# Fitting a nanobody to a CsbD family protein

The target, a CsbD family protein from a Betaproteobacteria bacterium, poses a mixed chemical problem. Positively charged side chains lie among hydrophobic ones on its helices and loops, so a binder has to cover nonpolar surface without burying unpaired charges.

Target sequence: MDWTLIEKNWAEYQLNAKARWTRLSREDLEAIGGKRDRLIARVREVYSLDEPQAREQVDAWQGALRKISPFK

Starting nanobody (VHH): QVQLQESGGGLVQPGGSLRLSCAASGLVSSIGLFGWFRQAPGKEREFVAMIDRDGSFKDYADSVKGRFTISRDNGKNTVYLQMDSLKPEDTAVYYCAAFGELGDTGDSEEDYISWGQGTQVTVSS

The predicted pose of the binder on its target:
Amino acid sequence: MDWTLIEKNWAEYQLNAKARWTRLSREDLEAIGGKRDRLIARVREVYSLDEPQAREQVDAWQGALRKISPFK
Amino acid sequence: QVQLQESGGGLVQPGGSLRLSCAASGLVSSIGLFGWFRQAPGKEREFVAMIDRDGSFKDYADSVKGRFTISRDNGKNTVYLQMDSLKPEDTAVYYCAAFGELGDTGDSEEDYISWGQGTQVTVSS
């Protein structure tokens, strides 16, 4: 699953992201808009992670998306 | 760590209503999001509705929008699913799920999701 597809379908994938990072607000998810760097930055800020830690989580999440999460 | 107990299922006629409850116990401070899912015989489990800790984030599957309402008690770890205008297609076992707040895993749903045992909803004329 590449980031172009994630961005185009963010209305659906944002629910998957919300389930993974439950502290993200609706405003956060809207501002991210399916862009990798924005998701990393917001996860970093909300969860008080450094950039490598946040990037690792986001990349692992992206890699798992081929296996359908419990959300559509 | 978190235990979920669903209740309120049963048999109802088409057009009827049911209210499901999900009570959480254990390490409830770790729950950031509650969800309802359902599984009909021979089908995969599907998303129904979700609500976050403070109730400000709600979402629904398209198939239930306008008919189902998720809610929770303020200050309680109980979530509800009000199901109105029920159809035979809504027949399924309904599961409550709790999603952890910590972002320490990303491998599989078992790492951050707790599931209840399920409650049967049957919509039949």

Every structure here is predicted, and every binding outcome is inferred from those models rather than measured. Numbering is sequential along each chain. Each round makes mutations in the parent sequence, meaning the best binder so far.

## 1. Y112N

Binder Y112, in CDR3, only grazes target A19 and R20. With asparagine, predicted affinity is about the same, and the parent sequence stays. N112 finds no lasting partner, which suggests that the ring contributes little here.

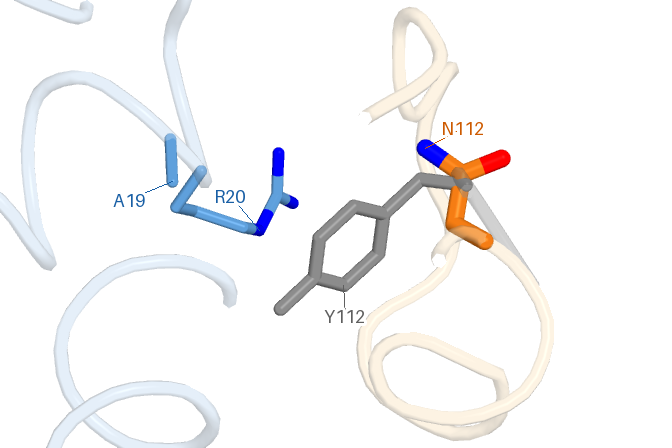
Y112N beside target A19 and R20, with the old side chain gray, the new one orange and target residues blue. Each close-up shows one of several predicted models, with close polar atoms joined by dashes; a bond that most other predictions lack is treated as absent in the text.

## 2. E101D

In CDR3, E101 forms a salt bridge with target R23 and a backbone hydrogen bond to target Y47. The aspartate variant is expected to be a stronger binder and becomes the parent sequence.

The pose shifts. D101 keeps the salt bridge, lies against target W21, and hydrogen-bonds to the target's T22 and Y47 side chains and T22 and R23 backbone. Binder D104 also pairs with target R23. The shorter acid probably draws CDR3 closer to this target loop.

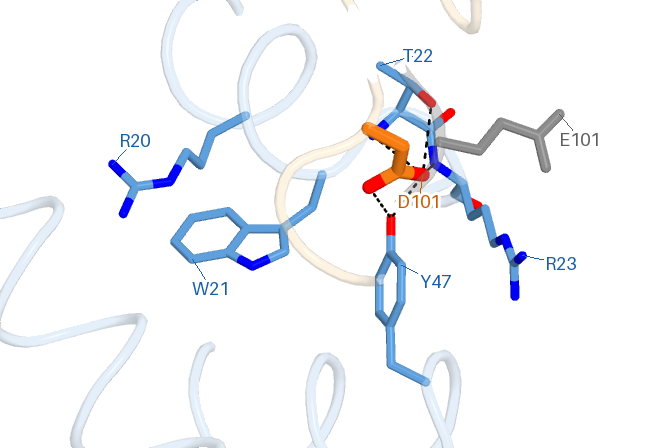
E101D among target W21, T22, R23 and Y47.

## 3. D101Y

Tyrosine replaces the binder aspartate that bonds to target T22, R23 and Y47. The modelled interaction gets far weaker, so D101 stays. No reliable pose emerges, plausibly because a bulky neutral ring cannot reproduce a compact carboxylate's bonds.

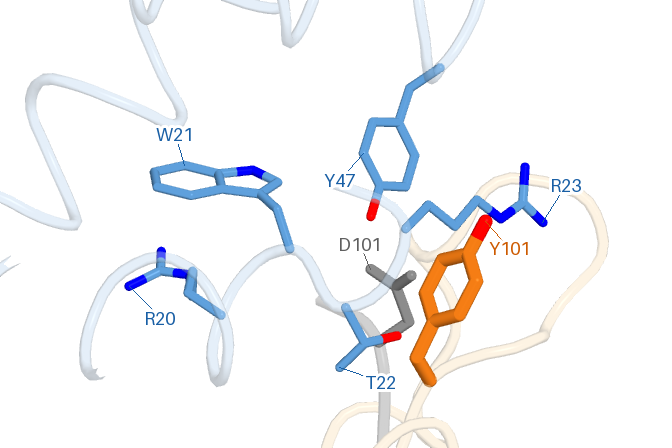
D101Y laid onto the earlier pose, near target T22, R23 and Y47.

## 4. L102P

L102 in CDR3 rests against target R20, and their backbones share a hydrogen bond. Proline leaves predicted affinity essentially level and is not adopted. It still meets target R20 but loses that bond, which therefore seems dispensable.

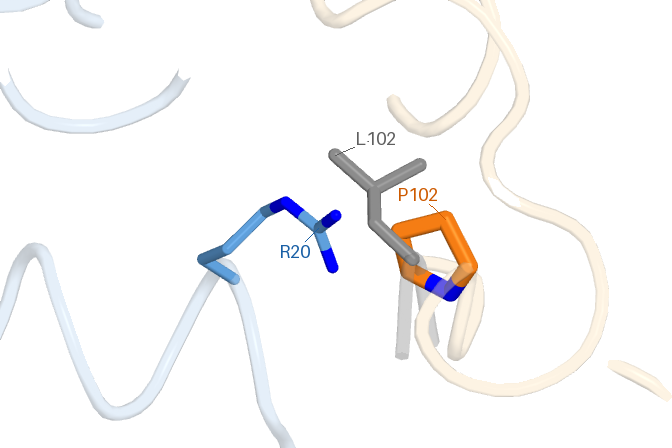
L102P next to target R20.

## 5. L33W and F57V

L33 in CDR1 touches target K18 and A19, while F57 in CDR2 covers target L15, K18, R26 and L29. Predicted affinity is far lower with both mutations, and neither is kept. The binder cannot be placed with confidence. Crowding by tryptophan, lost coverage with valine, or both could be responsible.

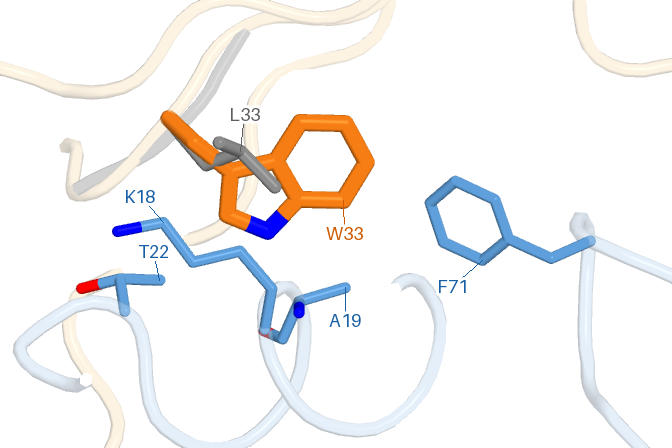
L33W laid onto the earlier pose, near target K18, A19, T22 and F71.

## 6. G32L

G32 in CDR1 just brushes target T22. With leucine, the design is expected to be a much weaker binder and is dropped. It has no dependable pose, perhaps because the loop needs glycine's small size or backbone freedom.

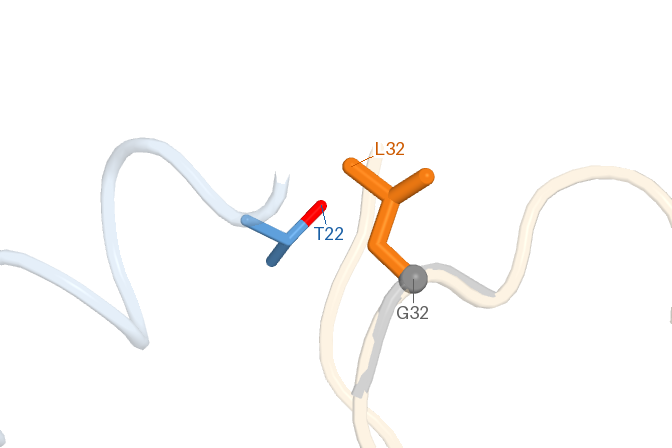
G32L laid onto the earlier pose, beside target T22.

## 7. K58R

K58 in CDR2 makes a backbone hydrogen bond to target R26. The modelled interaction hardly changes with arginine, and lysine stays. The bond persists, presumably because it does not depend on the binder's side chain.

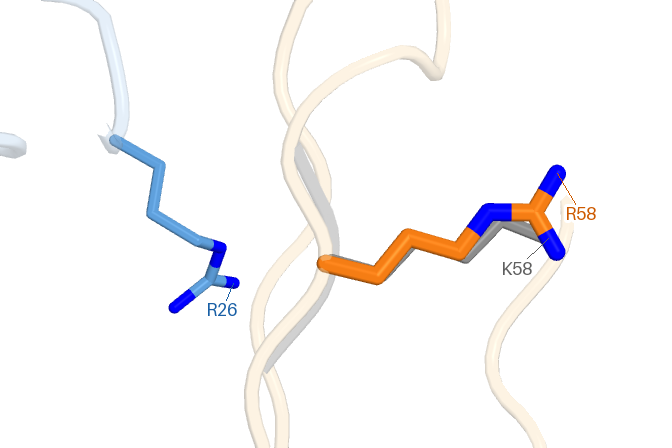
K58R beside target R26.

## 8. D52W

D52 in CDR2 forms a salt bridge with target K18. Predicted affinity is lower with tryptophan, so the aspartate remains. W52 lies against target K18 and R26 but offers no countercharge, a likely cause. Binder F37 also loses target P70 and F71, and binder K65 approaches the like charge of target K72.

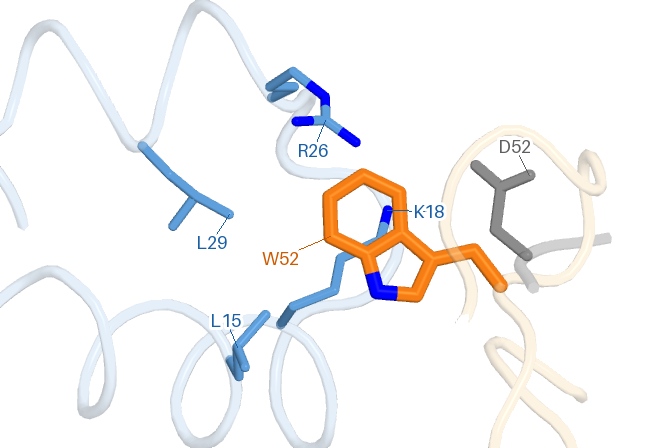
D52W among target L15, K18, R26 and L29.

## 9. D59S and D101R

D59 in CDR2 touches target L15 and pairs with target R26, while binder D101 bonds to target T22, R23 and Y47. The modelled interaction gets much weaker, and both mutations are discarded. No trustworthy pose is found. Placing arginine by target R23 is probably repulsive, though losing D59 may also matter.

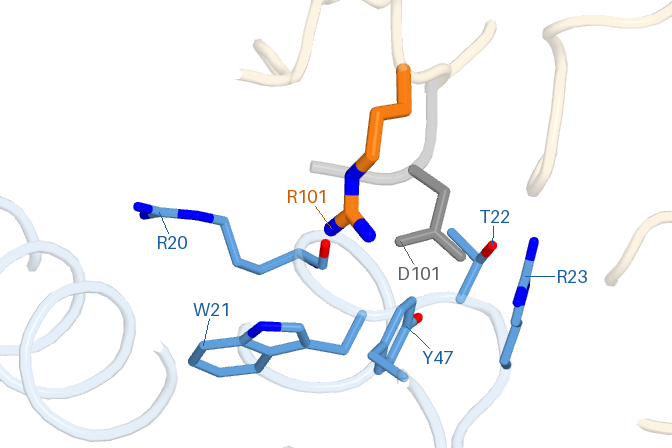
D101R laid onto the earlier pose, near target T22, R23 and Y47.

## 10. L33G

This mutation removes the binder side chain that sits on target K18 and A19. Predicted affinity is far lower, and leucine is retained. The binder's placement becomes uncertain, suggesting that leucine supplies needed nonpolar contact with this helix.

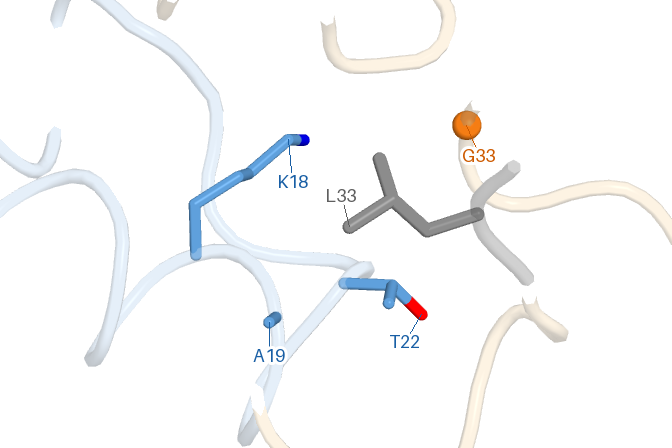
L33G near target K18, A19 and T22.

## 11. F57I

Isoleucine replaces the binder ring spanning target L15, K18, R26 and L29. This variant is expected to be a far weaker binder and is set aside. It has no convincing pose. Hydrophobicity alone seems insufficient, and the patch may need a broad, flat ring.

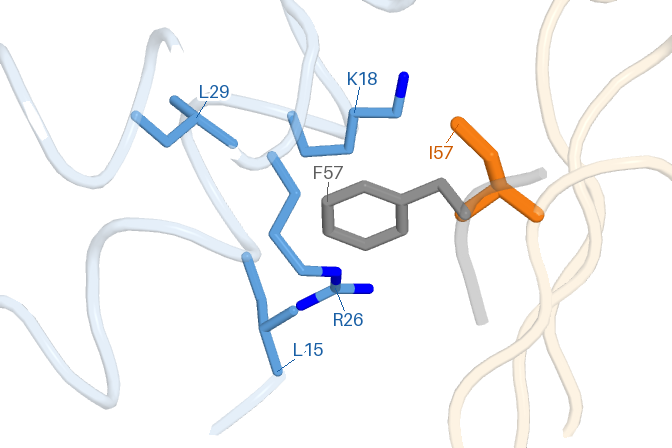
F57I among target L15, K18, R26 and L29.

## 12. D101G

Glycine takes the place of the binder carboxylate held by target T22, R23 and Y47. Predicted affinity is much lower, leaving the parent sequence unchanged. No clear pose results. Since glycine cannot crowd the site, the acid's own bonds appear to be what matters.

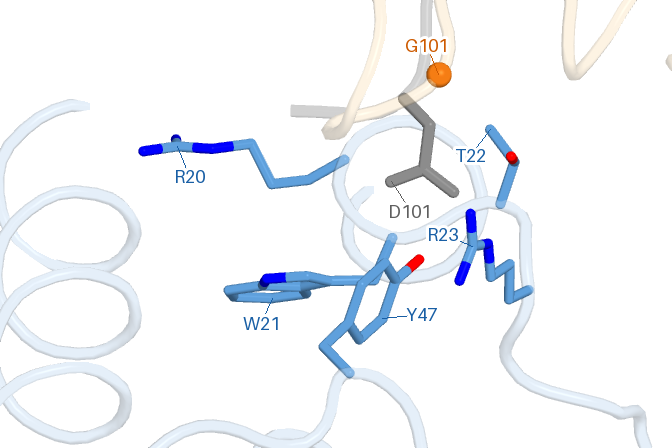
D101G laid onto the earlier pose, near target T22, R23 and Y47.

## 13. G32Q and G103P

Binder G32 skims target T22, and G103 in CDR3 makes a backbone hydrogen bond to target Q57. The modelled interaction gets far weaker, so both glycines stay. The pose is unresolved. Glutamine may repeat the problem of round 6, and proline may distort CDR3, but their effects cannot be separated.

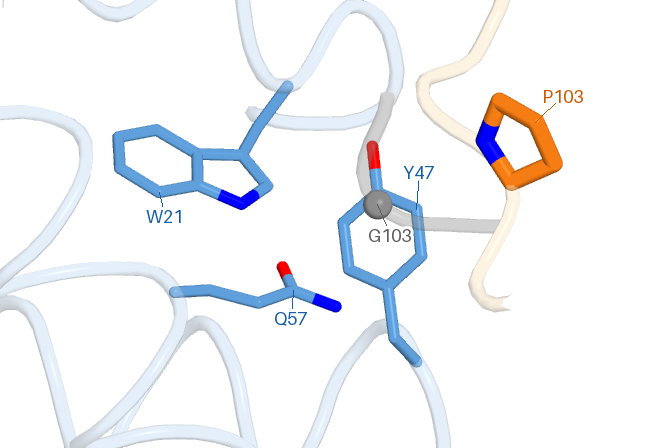
G103P laid onto the earlier pose, near target W21, Y47 and Q57.

## 14. G32T and D52S

Binder G32 lightly contacts target T22, while binder D52 pairs with target K18. The double mutant is expected to be a much weaker binder and is not kept. It lacks a reliable pose. Either the added bulk or the lost charge could explain this, in line with rounds 6 and 8.

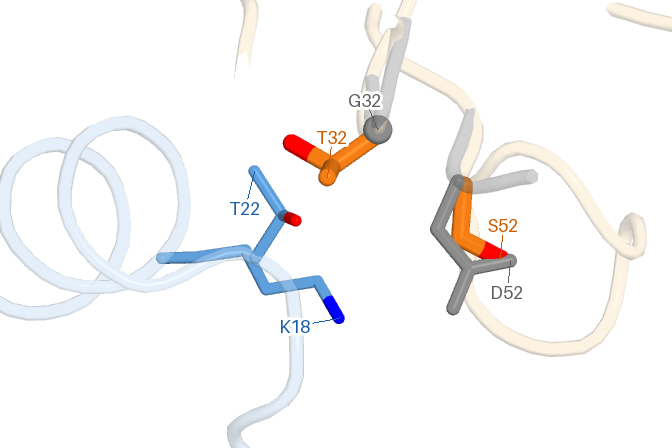
G32T and D52S laid onto the earlier pose, near target K18 and T22.

## 15. G100R and L102P

In CDR3, G100 grazes target A19 and T22, and L102 contacts target R20. Predicted affinity is higher, and both mutations enter the parent sequence.

P102 now nestles against target R20, W21 and Y47, whereas R100 only brushes target R20. Binder E109 and Y112 also engage that target arginine, although binder G103 loses its bond to target Q57. L102P alone made little difference in round 4, so G100R seems to contribute, alone or with proline, perhaps by reshaping the loop.

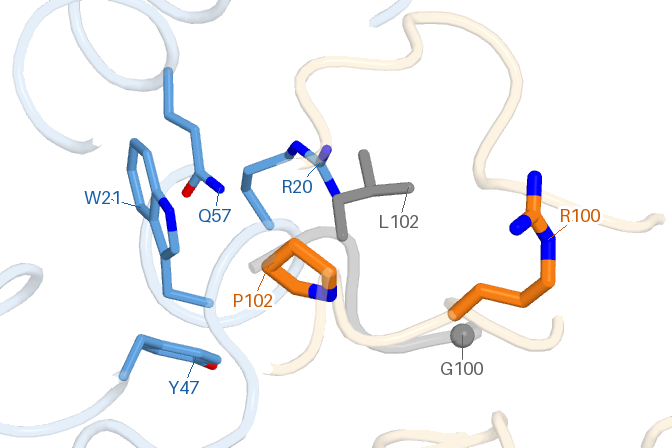
G100R and L102P near target R20, W21, Y47 and Q57.

## 16. S108P and Y112N

Within CDR3, S108 touches target Q57, and Y112 now lies against target R20 and I68. The modelled interaction gets weaker, and the pair is dropped. P108 scarcely reaches target R20, while N112 hydrogen-bonds to the backbone of target A19. Binder P102 loses target W21 and Y47, suggesting a displaced loop.

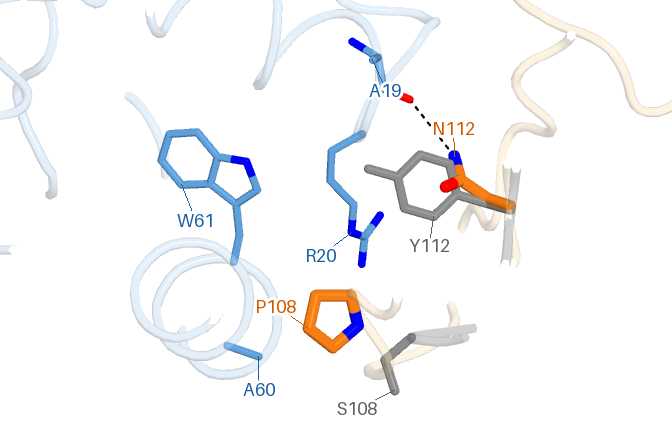
S108P and Y112N near target A19, R20, A60 and W61, with the old binder laid onto the new pose.

## 17. Y112N

Asparagine alone now replaces the binder tyrosine contacting target R20 and I68. Predicted affinity is little changed, and Y112 stays. A new hydrogen bond to the backbone of target A19 may offset the lost contacts. This points to S108P, alone or in combination, as the liability in round 16.

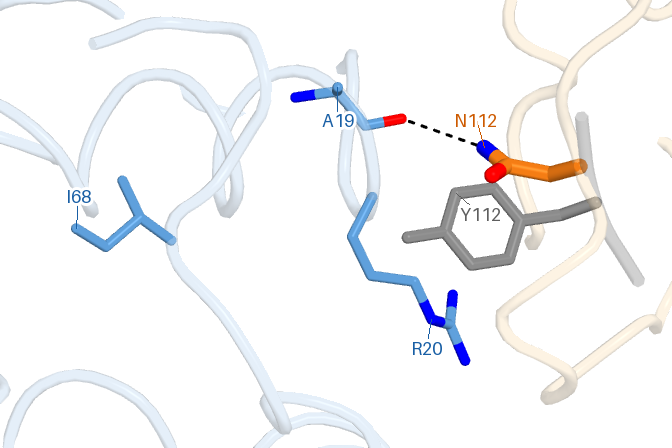
Y112N near target A19, R20 and I68.

## 18. E110L

E110 in CDR3 makes only marginal contact with target I68. The leucine variant is expected to be a stronger binder and is kept. L110 settles against target A60 and I68, a nonpolar helical surface that probably suits a hydrocarbon better than a carboxylate.

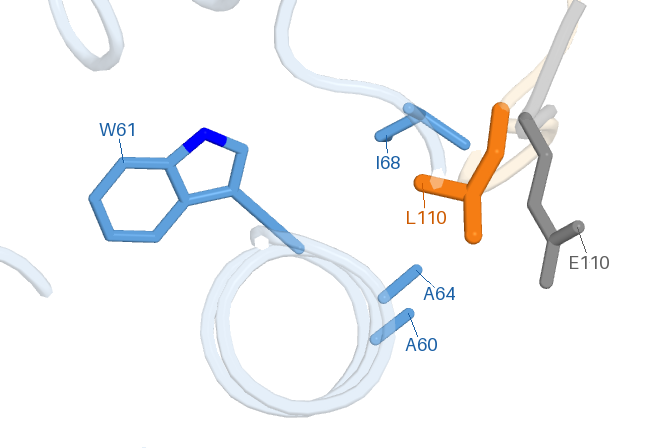
E110L beside target A60, W61, A64 and I68.

## What this target wants

The best design carries G100R, D101 in place of E101, L102P and E110L. Its interface is confidently modelled, and its predicted affinity is far higher than the starting design's.

Final sequence: QVQLQESGGGLVQPGGSLRLSCAASGLVSSIGLFGWFRQAPGKEREFVAMIDRDGSFKDYADSVKGRFTISRDNGKNTVYLQMDSLKPEDTAVYYCAAFRDPGDTGDSELDYISWGQGTQVTVSS

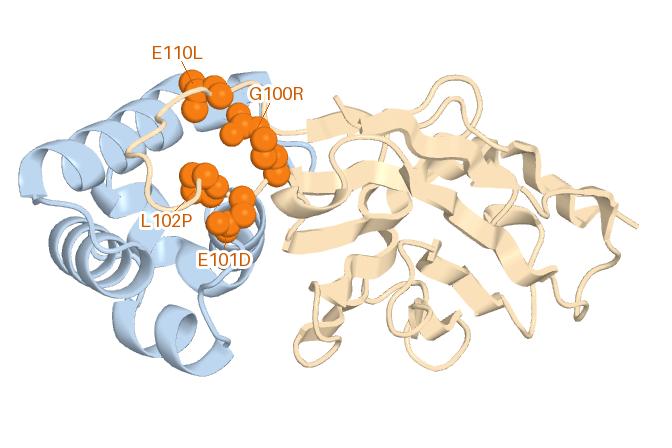
The final complex, with the target pale blue, the binder pale orange and side chains changed from the start as orange spheres.

The predictions favor a short acid at binder position 101, bonding to target T22, R23 and Y47, and an acid at 52 facing target K18. They also favor leucine at binder position 33, an aromatic ring at 57, a hydrophobic side chain at 110, and R100 together with P102. Framework residues F37, F47 and W115 cover the target's P70 and F71 patch, though no round tests them.

The models disfavor removing those acids, enlarging binder G32, stripping L33 or trading F57 for a branched aliphatic residue, and probably proline at 108. K58R and Y112N are tolerated but bring no predicted gain.